Scientist: The target is an ATP-cone domain-containing protein from the Microgenomates group: MNINVLKKGGSTEPFYKDKITRVITAAGLNPQESGTLSETINQWAQSQQDPIPTNQIRNKVLEELQKINPHVADVFIWYEKSKETASDTGPKDLNP

The starting nanobody, numbered sequentially along the chain, is: EVQLVESGGGLVQAGGSLRLSCVASGISLSNLILAWYRQPPGNERDWVATIVRDRETYADSVKGRFTVSRDNAKNTLYLQMNSLEPEDTATYYCWDLVRDIWGQGTLVTVSS

This is the structural model for those sequences.
Amino acid sequence: MNINVLKKGGSTEPFYKDKITRVITAAGLNPQESGTLSETINQWAQSQQDPIPTNQIRNKVLEELQKINPHVADVFIWYEKSKETASDTGPKDLNP
Amino acid sequence: EVQLVESGGGLVQAGGSLRLSCVASGISLSNLILAWYRQPPGNERDWVATIVRDRETYADSVKGRFTVSRDNAKNTLYLQMNSLEPEDTATYYCWDLVRDIWGQGTLVTVSS
């Protein structure tokens, strides 16, 4: 089942856990923990009302990161802040 | 328009060293969260290293052998790779996490 994500500008795209995995790994979470966390987010997303606002996904990721590694959570907060001020110039966001 | 261009790849014997460069244009490197990923032939991209603000993190497989650094004056991210092994053979990419922009990649081949 493909749950959709409602982007800040009003568009939607399918939910994918792969970008979550890439971002939190790059933020410093080891790859095994990253896979487990992104699957937790995937399972949580399946229980949400379609479409999921993108900020709810970011909040859930941060909540889970705080439990596992507060230092990585701090990097993720910085990522979120940078995301808020960046123009979207990438070919696809595909979530957070 | 933000662009990332990797360079410095090539053929090297096991035990050797290479330094890769990722030159950013269109934005100042000091405000980027940049990572190195690599894609071995026939495999998925694997995380290698990240630099954010004053923190560097590394995959276990490269820790102690690879060093990431940046030169803000040249708007360039570096990956110094020492004690290269054949398993390090891959196309290396730099990635802007926030904008989800990848460079075109630079091929590193480590021969035994």

Colleague: All the structures and binding effects here are computed predictions, not measurements.

Scientist: Take I33L+R53K. The binder's Ile33, in CDR1, rests on the target's Trp78 and Tyr79, and its Arg53, in CDR2, on Trp78. Would this mutant be a poorer binder?

Colleague: No, it's predicted to be about as good, so the starting design remains the current lead. Leu33 and Lys53 keep the same partners, probably because each resembles the residue it replaces.

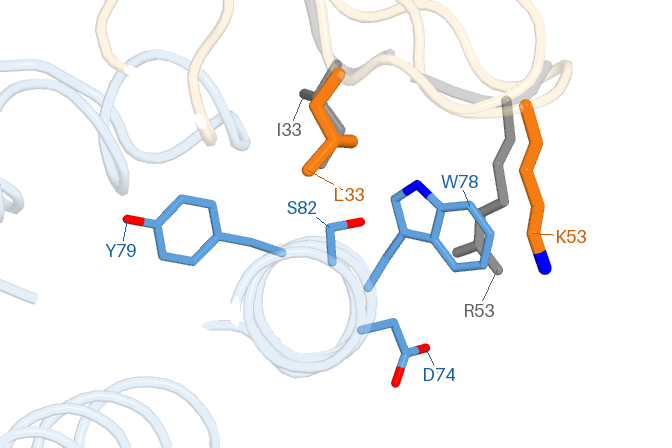
I33L+R53K near the target's Trp78 and Tyr79, with old side chains gray, new ones orange and target residues blue. Only one of the repeated predictions is pictured each time, with dashes for its possible hydrogen bonds; a bond that most other predictions lack is treated as absent in the text.

Scientist: In CDR3, Arg99 only grazes the target's Ala86, Thr89 and Gly90. Is binding enhanced by R99P?

Colleague: No, predicted binding is greatly diminished, and no reliable complex emerges. With so little contact to lose, the likely cause is the backbone: proline restricts its rotation and removes an amide hydrogen.

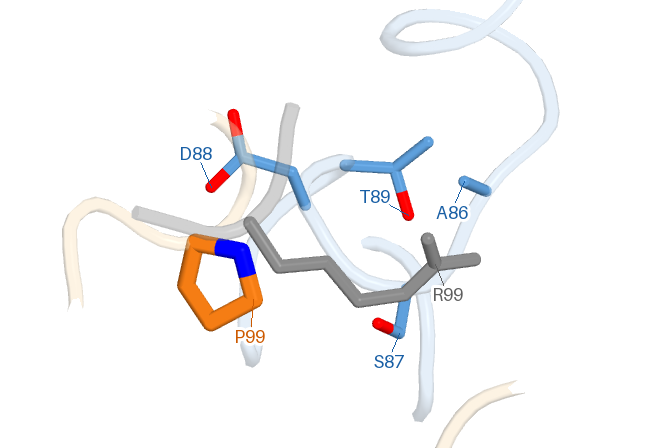
R99P with the target's Ala86, Ser87, Asp88 and Thr89.

Scientist: Next door, Asp100 lies against the target's Lys19 and forms salt bridges with Lys19 and Arg22. Quick check on D100Y: gain, loss or wash?

Colleague: A large predicted loss, with no dependable binding position. Tyrosine is bulky and neutral, so it presumably can't replace a carboxylate beside those positive charges.

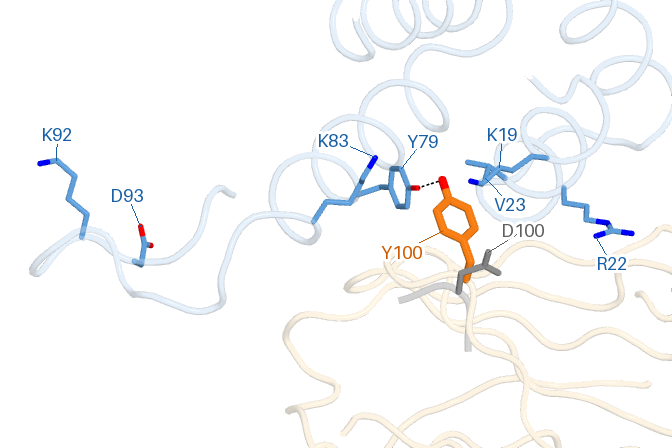
D100Y with target residues including Lys19, Arg22 and Asp93.

Scientist: D100A+I101V replaces that same salt-bridging aspartate, along with CDR3's Ile101, which has no lasting target contact. Before I order it, does it hurt binding?

Colleague: Yes, predicted binding suffers badly, and the placement is again uncertain. The mutations aren't separated, but a small residue at 100 faring like a large one suggests that the missing charge is the trouble.

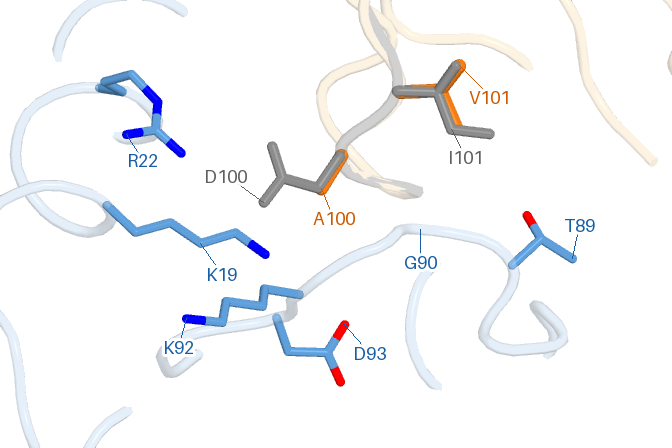
D100A+I101V overlaid on the current lead's pose, near the target's Lys19 and Arg22.

Scientist: Suppose we have L97G+I101L. CDR3's Leu97 sits against the target's Ala26 and Tyr79, while Ile101 stays clear. Is that a poorer binder?

Colleague: Yes, poorer in the predictions. Gly97 makes a backbone hydrogen bond to Tyr79, and Leu101 stays clear too. The binder's Trp95 gains Ala26, but its Trp47 loses that contact, Val98 loses Tyr79, and Arg55 loses its hydrogen bond to the target's His71. Glycine may leave a gap and loosen the loop, though it isn't tested alone.

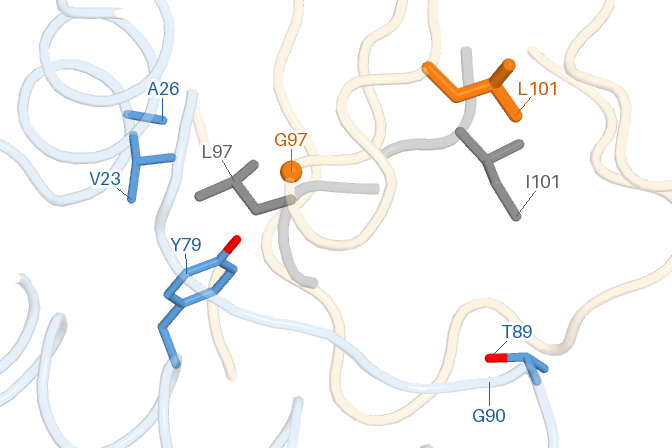
L97G+I101L with target residues including Val23, Ala26 and Tyr79.

Scientist: Back to Ile33, on the target's Trp78 and Tyr79. Does I33M enhance binding?

Colleague: Yes, it's predicted to, and this becomes the current lead. Met33 touches the same rings, and the binder's Asp100 now lies near the target's like-charged Asp93. Those contacts don't explain the gain. Perhaps flexible, unbranched methionine fits the aromatic surface more closely.

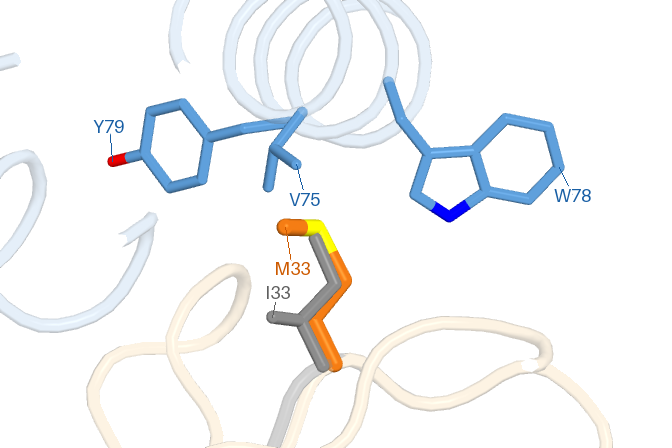
I33M with the target's Val75, Trp78 and Tyr79.

Scientist: Thr57, in CDR2, just brushes the target's Ala26. Is T57L a gain, a loss or a wash?

Colleague: A predicted gain, so Leu57 joins Met33 in the current lead. It reaches the target's Ala27 and Val75, although the binder's Thr50 stops packing on Ala26 and its Arg55 leaves Val75. The longer, nonpolar side chain probably covers hydrophobic surface that threonine couldn't.

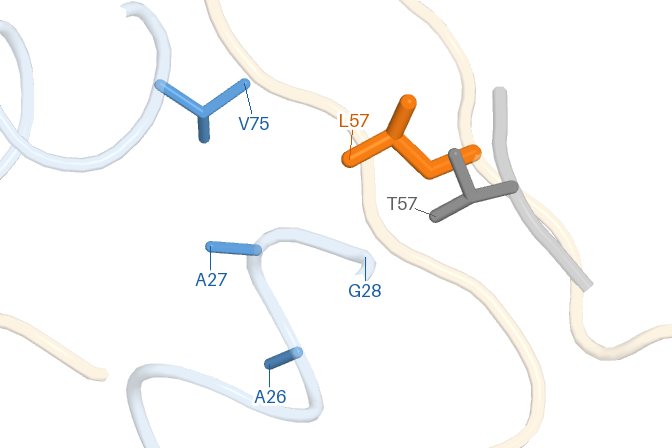
T57L with the target's Ala26, Ala27, Gly28 and Val75.

Scientist: In this lead, Asp100 still rests against the target's Lys19. Would D100F hurt?

Colleague: Yes, severely in the predictions, which give no trustworthy complex. Every uncharged replacement here has fared this way, so the basic patch appears to favor an acid.

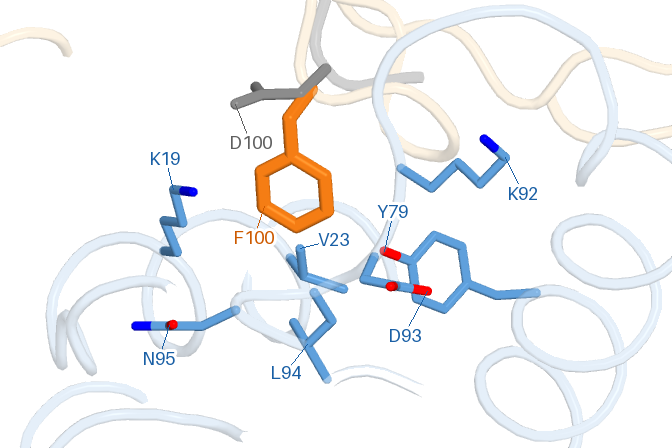
D100F with target residues including Lys19, Val23 and Tyr79.

Scientist: Consider L29V+L32A in CDR1. Leu29 has no consistent target contact, and Leu32 only skims the target's Trp78. Would binding be poorer?

Colleague: No, it's expected to be better, and both mutations enter the current lead. Neither new residue holds a contact with the target, but the binder's Arg55 now lies on Trp78. Smaller side chains may let the loops settle differently, though the contacts leave the cause unclear and neither mutation can be credited alone.

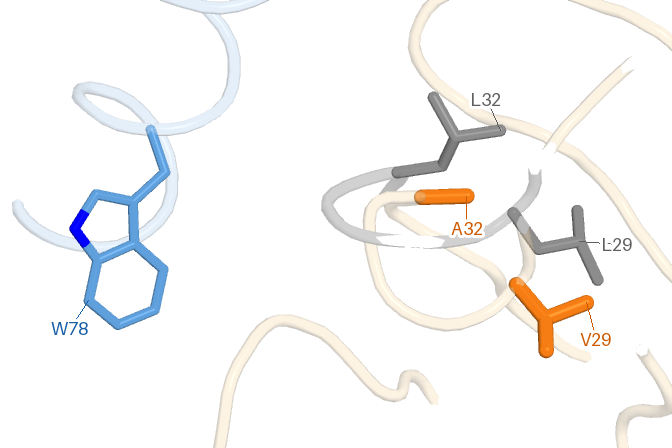
L29V+L32A with the target's Trp78.

Scientist: Arg99 now makes no persistent contact with the target. Is binding enhanced by R99K?

Colleague: No, the prediction is essentially unaltered, and the current lead stays. Lys99 is just as unengaged, which suggests this side chain contributes little.

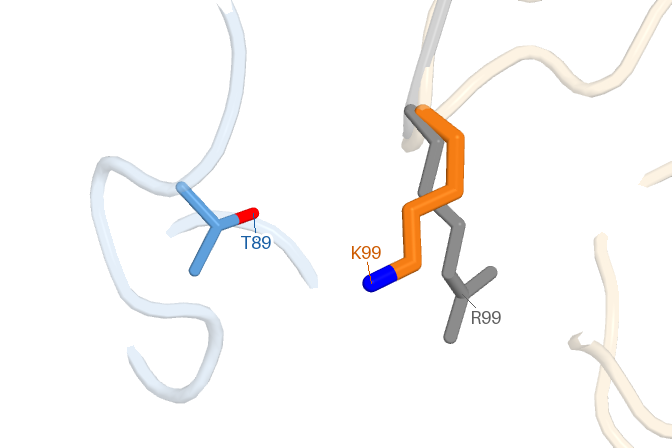
R99K with the target's Thr89.

Scientist: What about L97N+V98I in CDR3? Leu97 covers the target's Ala26 and Tyr79. Val98 nestles against Tyr79, Ser82 and Lys83, with a backbone hydrogen bond to Lys83. Gain, loss or wash?

Colleague: A large predicted loss. Asn97 keeps only Tyr79, while Ile98 adds Trp78 but loses the hydrogen bond. The binder's Met33 picks up the target's Ala26, Ala27 and Val75, and its Arg55 leaves Trp78. A polar amide on a greasy surface could be responsible, as could extra bulk at 98.

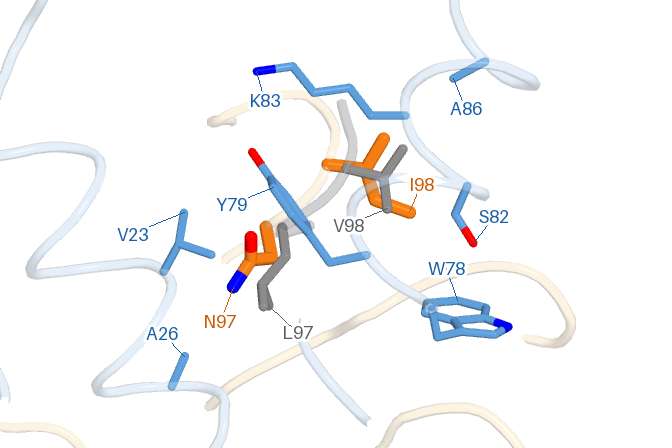
L97N+V98I with target residues including Ala26, Tyr79, Ser82 and Lys83.

Scientist: R55F+V98T changes that same valine and CDR2's Arg55, which lies on the target's Trp78 and hydrogen-bonds to its His71 backbone. Before it goes on the order sheet, does it hurt?

Colleague: Yes, modelled binding suffers. Phe55 trades those contacts for the target's Val75. Thr98 touches and hydrogen-bonds to Ser82 but gives up Tyr79 and Lys83, and the binder's Leu97 loses Ala26. Phenylalanine's ring lacks arginine's hydrogen-bond donors, and threonine makes a nonpolar contact more polar, so either may contribute.

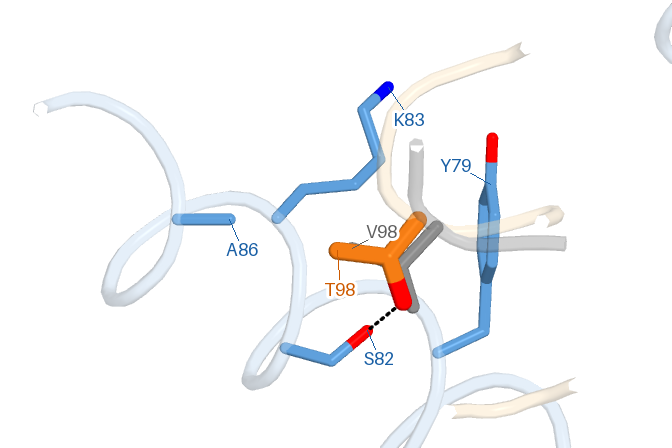
V98T, from the R55F+V98T mutant, with the target's Tyr79, Ser82, Lys83 and Ala86.

Scientist: Suppose only Val98 changes, in its niche between the target's Tyr79, Ser82 and Lys83. Would V98Y make a poorer binder?

Colleague: Yes, a far poorer one by prediction. Tyr98 still meets Tyr79 and Ser82, but loses both the packing and the backbone hydrogen bond with Lys83. The binder's Leu57 gains the target's Val75, evidently without compensating. The ring is probably too big for the niche.

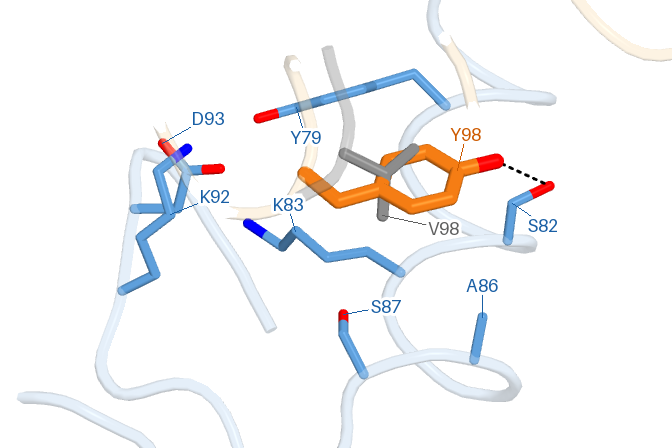
V98Y with target residues including Tyr79, Ser82 and Lys83.

Scientist: Ala35, in CDR1, scarcely reaches the target's Ala26, and Arg99 has no regular partner. Does A35Y+R99H enhance binding?

Colleague: No, computed binding is sharply diminished, with no credible docked arrangement. I suspect Tyr35, since a large ring replacing alanine could crowd the target's helix, but His99 can't be ruled out.

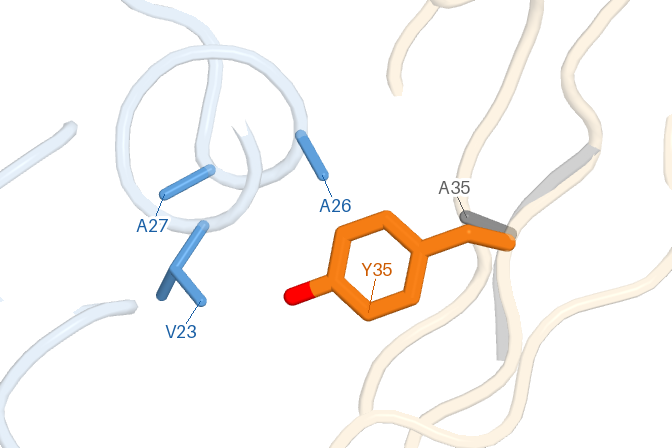
A35Y overlaid on the current lead's pose, with the target's Val23, Ala26 and Ala27.

Scientist: Then R99Y alone, replacing that unengaged arginine: gain, loss or wash?

Colleague: A predicted wash, so the current lead keeps arginine. Tyr99 settles against the target's Ala86 and Thr89, but these peripheral contacts seem to add little. Tolerance of both lysine and tyrosine fits the idea that proline's problem is the backbone.

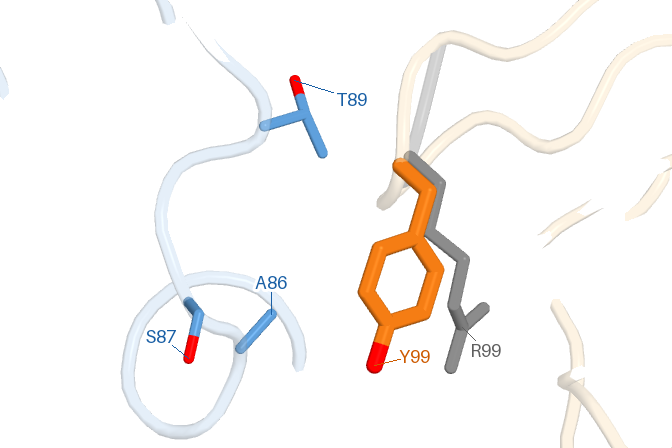
R99Y with the target's Ala86, Ser87 and Thr89.

Scientist: V98G removes the side chain lodged against the target's Tyr79, Ser82 and Lys83. Does that hurt?

Colleague: Yes, predicted binding suffers, though less than with tyrosine. Gly98 only brushes those residues and Ala86, and the hydrogen bond goes. The binder's Leu57 gains Val75 and its Arg99 gains Ala86, but Arg55 loses Trp78 and Leu97 loses Ala26. Glycine likely leaves the niche empty and the loop less firmly held.

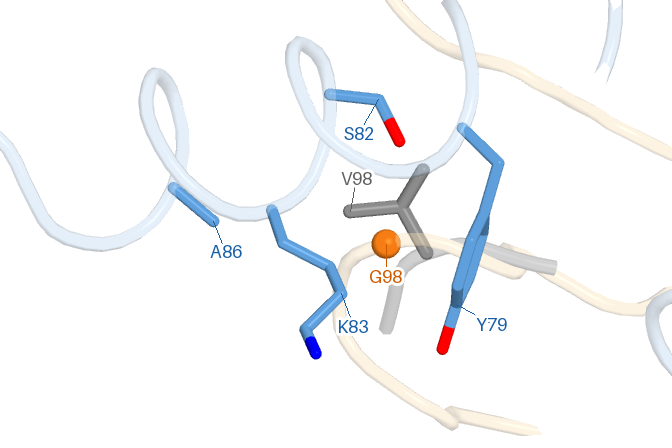
V98G with the target's Tyr79, Ser82, Lys83 and Ala86.

Scientist: Suppose Leu97, on the target's Ala26 and Tyr79, is changed by L97P. Is the result a poorer binder?

Colleague: No, it's modelled as about equally good, and the current lead stands. Pro97 keeps Tyr79 and makes a backbone hydrogen bond to the target's Lys19. The binder's Met33, Tyr37 and Val52 gain packing on Ala26, Arg22 and Val75 respectively, while Asp100 loses its Lys19 salt bridge and Arg55 leaves Trp78. These shifts may cancel out. Unlike glycine or asparagine, proline still offers a nonpolar side chain.

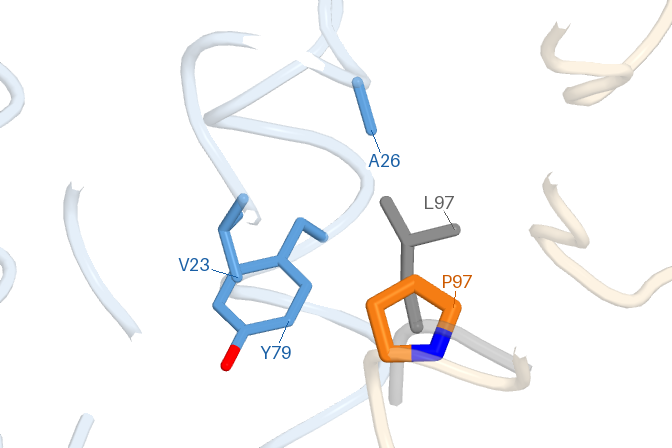
L97P with the target's Val23, Ala26 and Tyr79.

Scientist: Which design comes out best overall?

Colleague: The one carrying L29V+L32A+I33M+T57L. It's predicted to bind far better than the start, with a confidently modelled interface: EVQLVESGGGLVQAGGSLRLSCVASGISVSNAMLAWYRQPPGNERDWVATIVRDRELYADSVKGRFTVSRDNAKNTLYLQMNSLEPEDTATYYCWDLVRDIWGQGTLVTVSS

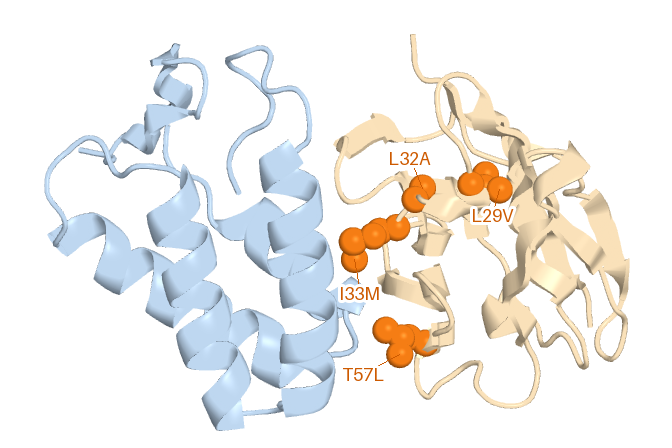
The final complex, with the target pale blue, the binder pale orange and side chains that differ from the start as orange spheres.

Scientist: So what does this target want from a binder?

Colleague: The predictions favor nonpolar cover for its helices, with an acid beside them. The binder's Asp100 pairs with the target's Lys19 and Arg22, and is favored despite the nearby Asp93. Val98 fits against Tyr79, Ser82 and Lys83, where a compact, nonpolar side chain seems best. Position 97 takes leucine or proline against Tyr79. Methionine is favored at 33, also on Tyr79, and leucine at 57, on Ala27. Smaller residues at 29 and 32 help as a pair.

The binder's Tyr37, Thr50 and Arg55 hydrogen-bond to the target's backbone at Arg22, Ala26 and His71 respectively. Its Trp47 covers Thr25, Ala26 and Gly28, its Trp95 covers Arg22 and Val23, and its Val52, Arg53 and Arg55 rest on Trp78. None of these binder residues is varied alone, so their individual importance is uncertain.

The predictions argue against an uncharged residue at 100, tyrosine or glycine at 98, and proline at the otherwise fairly tolerant 99. On weaker evidence from paired mutations, they also disfavor glycine or asparagine at 97, phenylalanine at 55, isoleucine or threonine at 98, and a large ring at 35.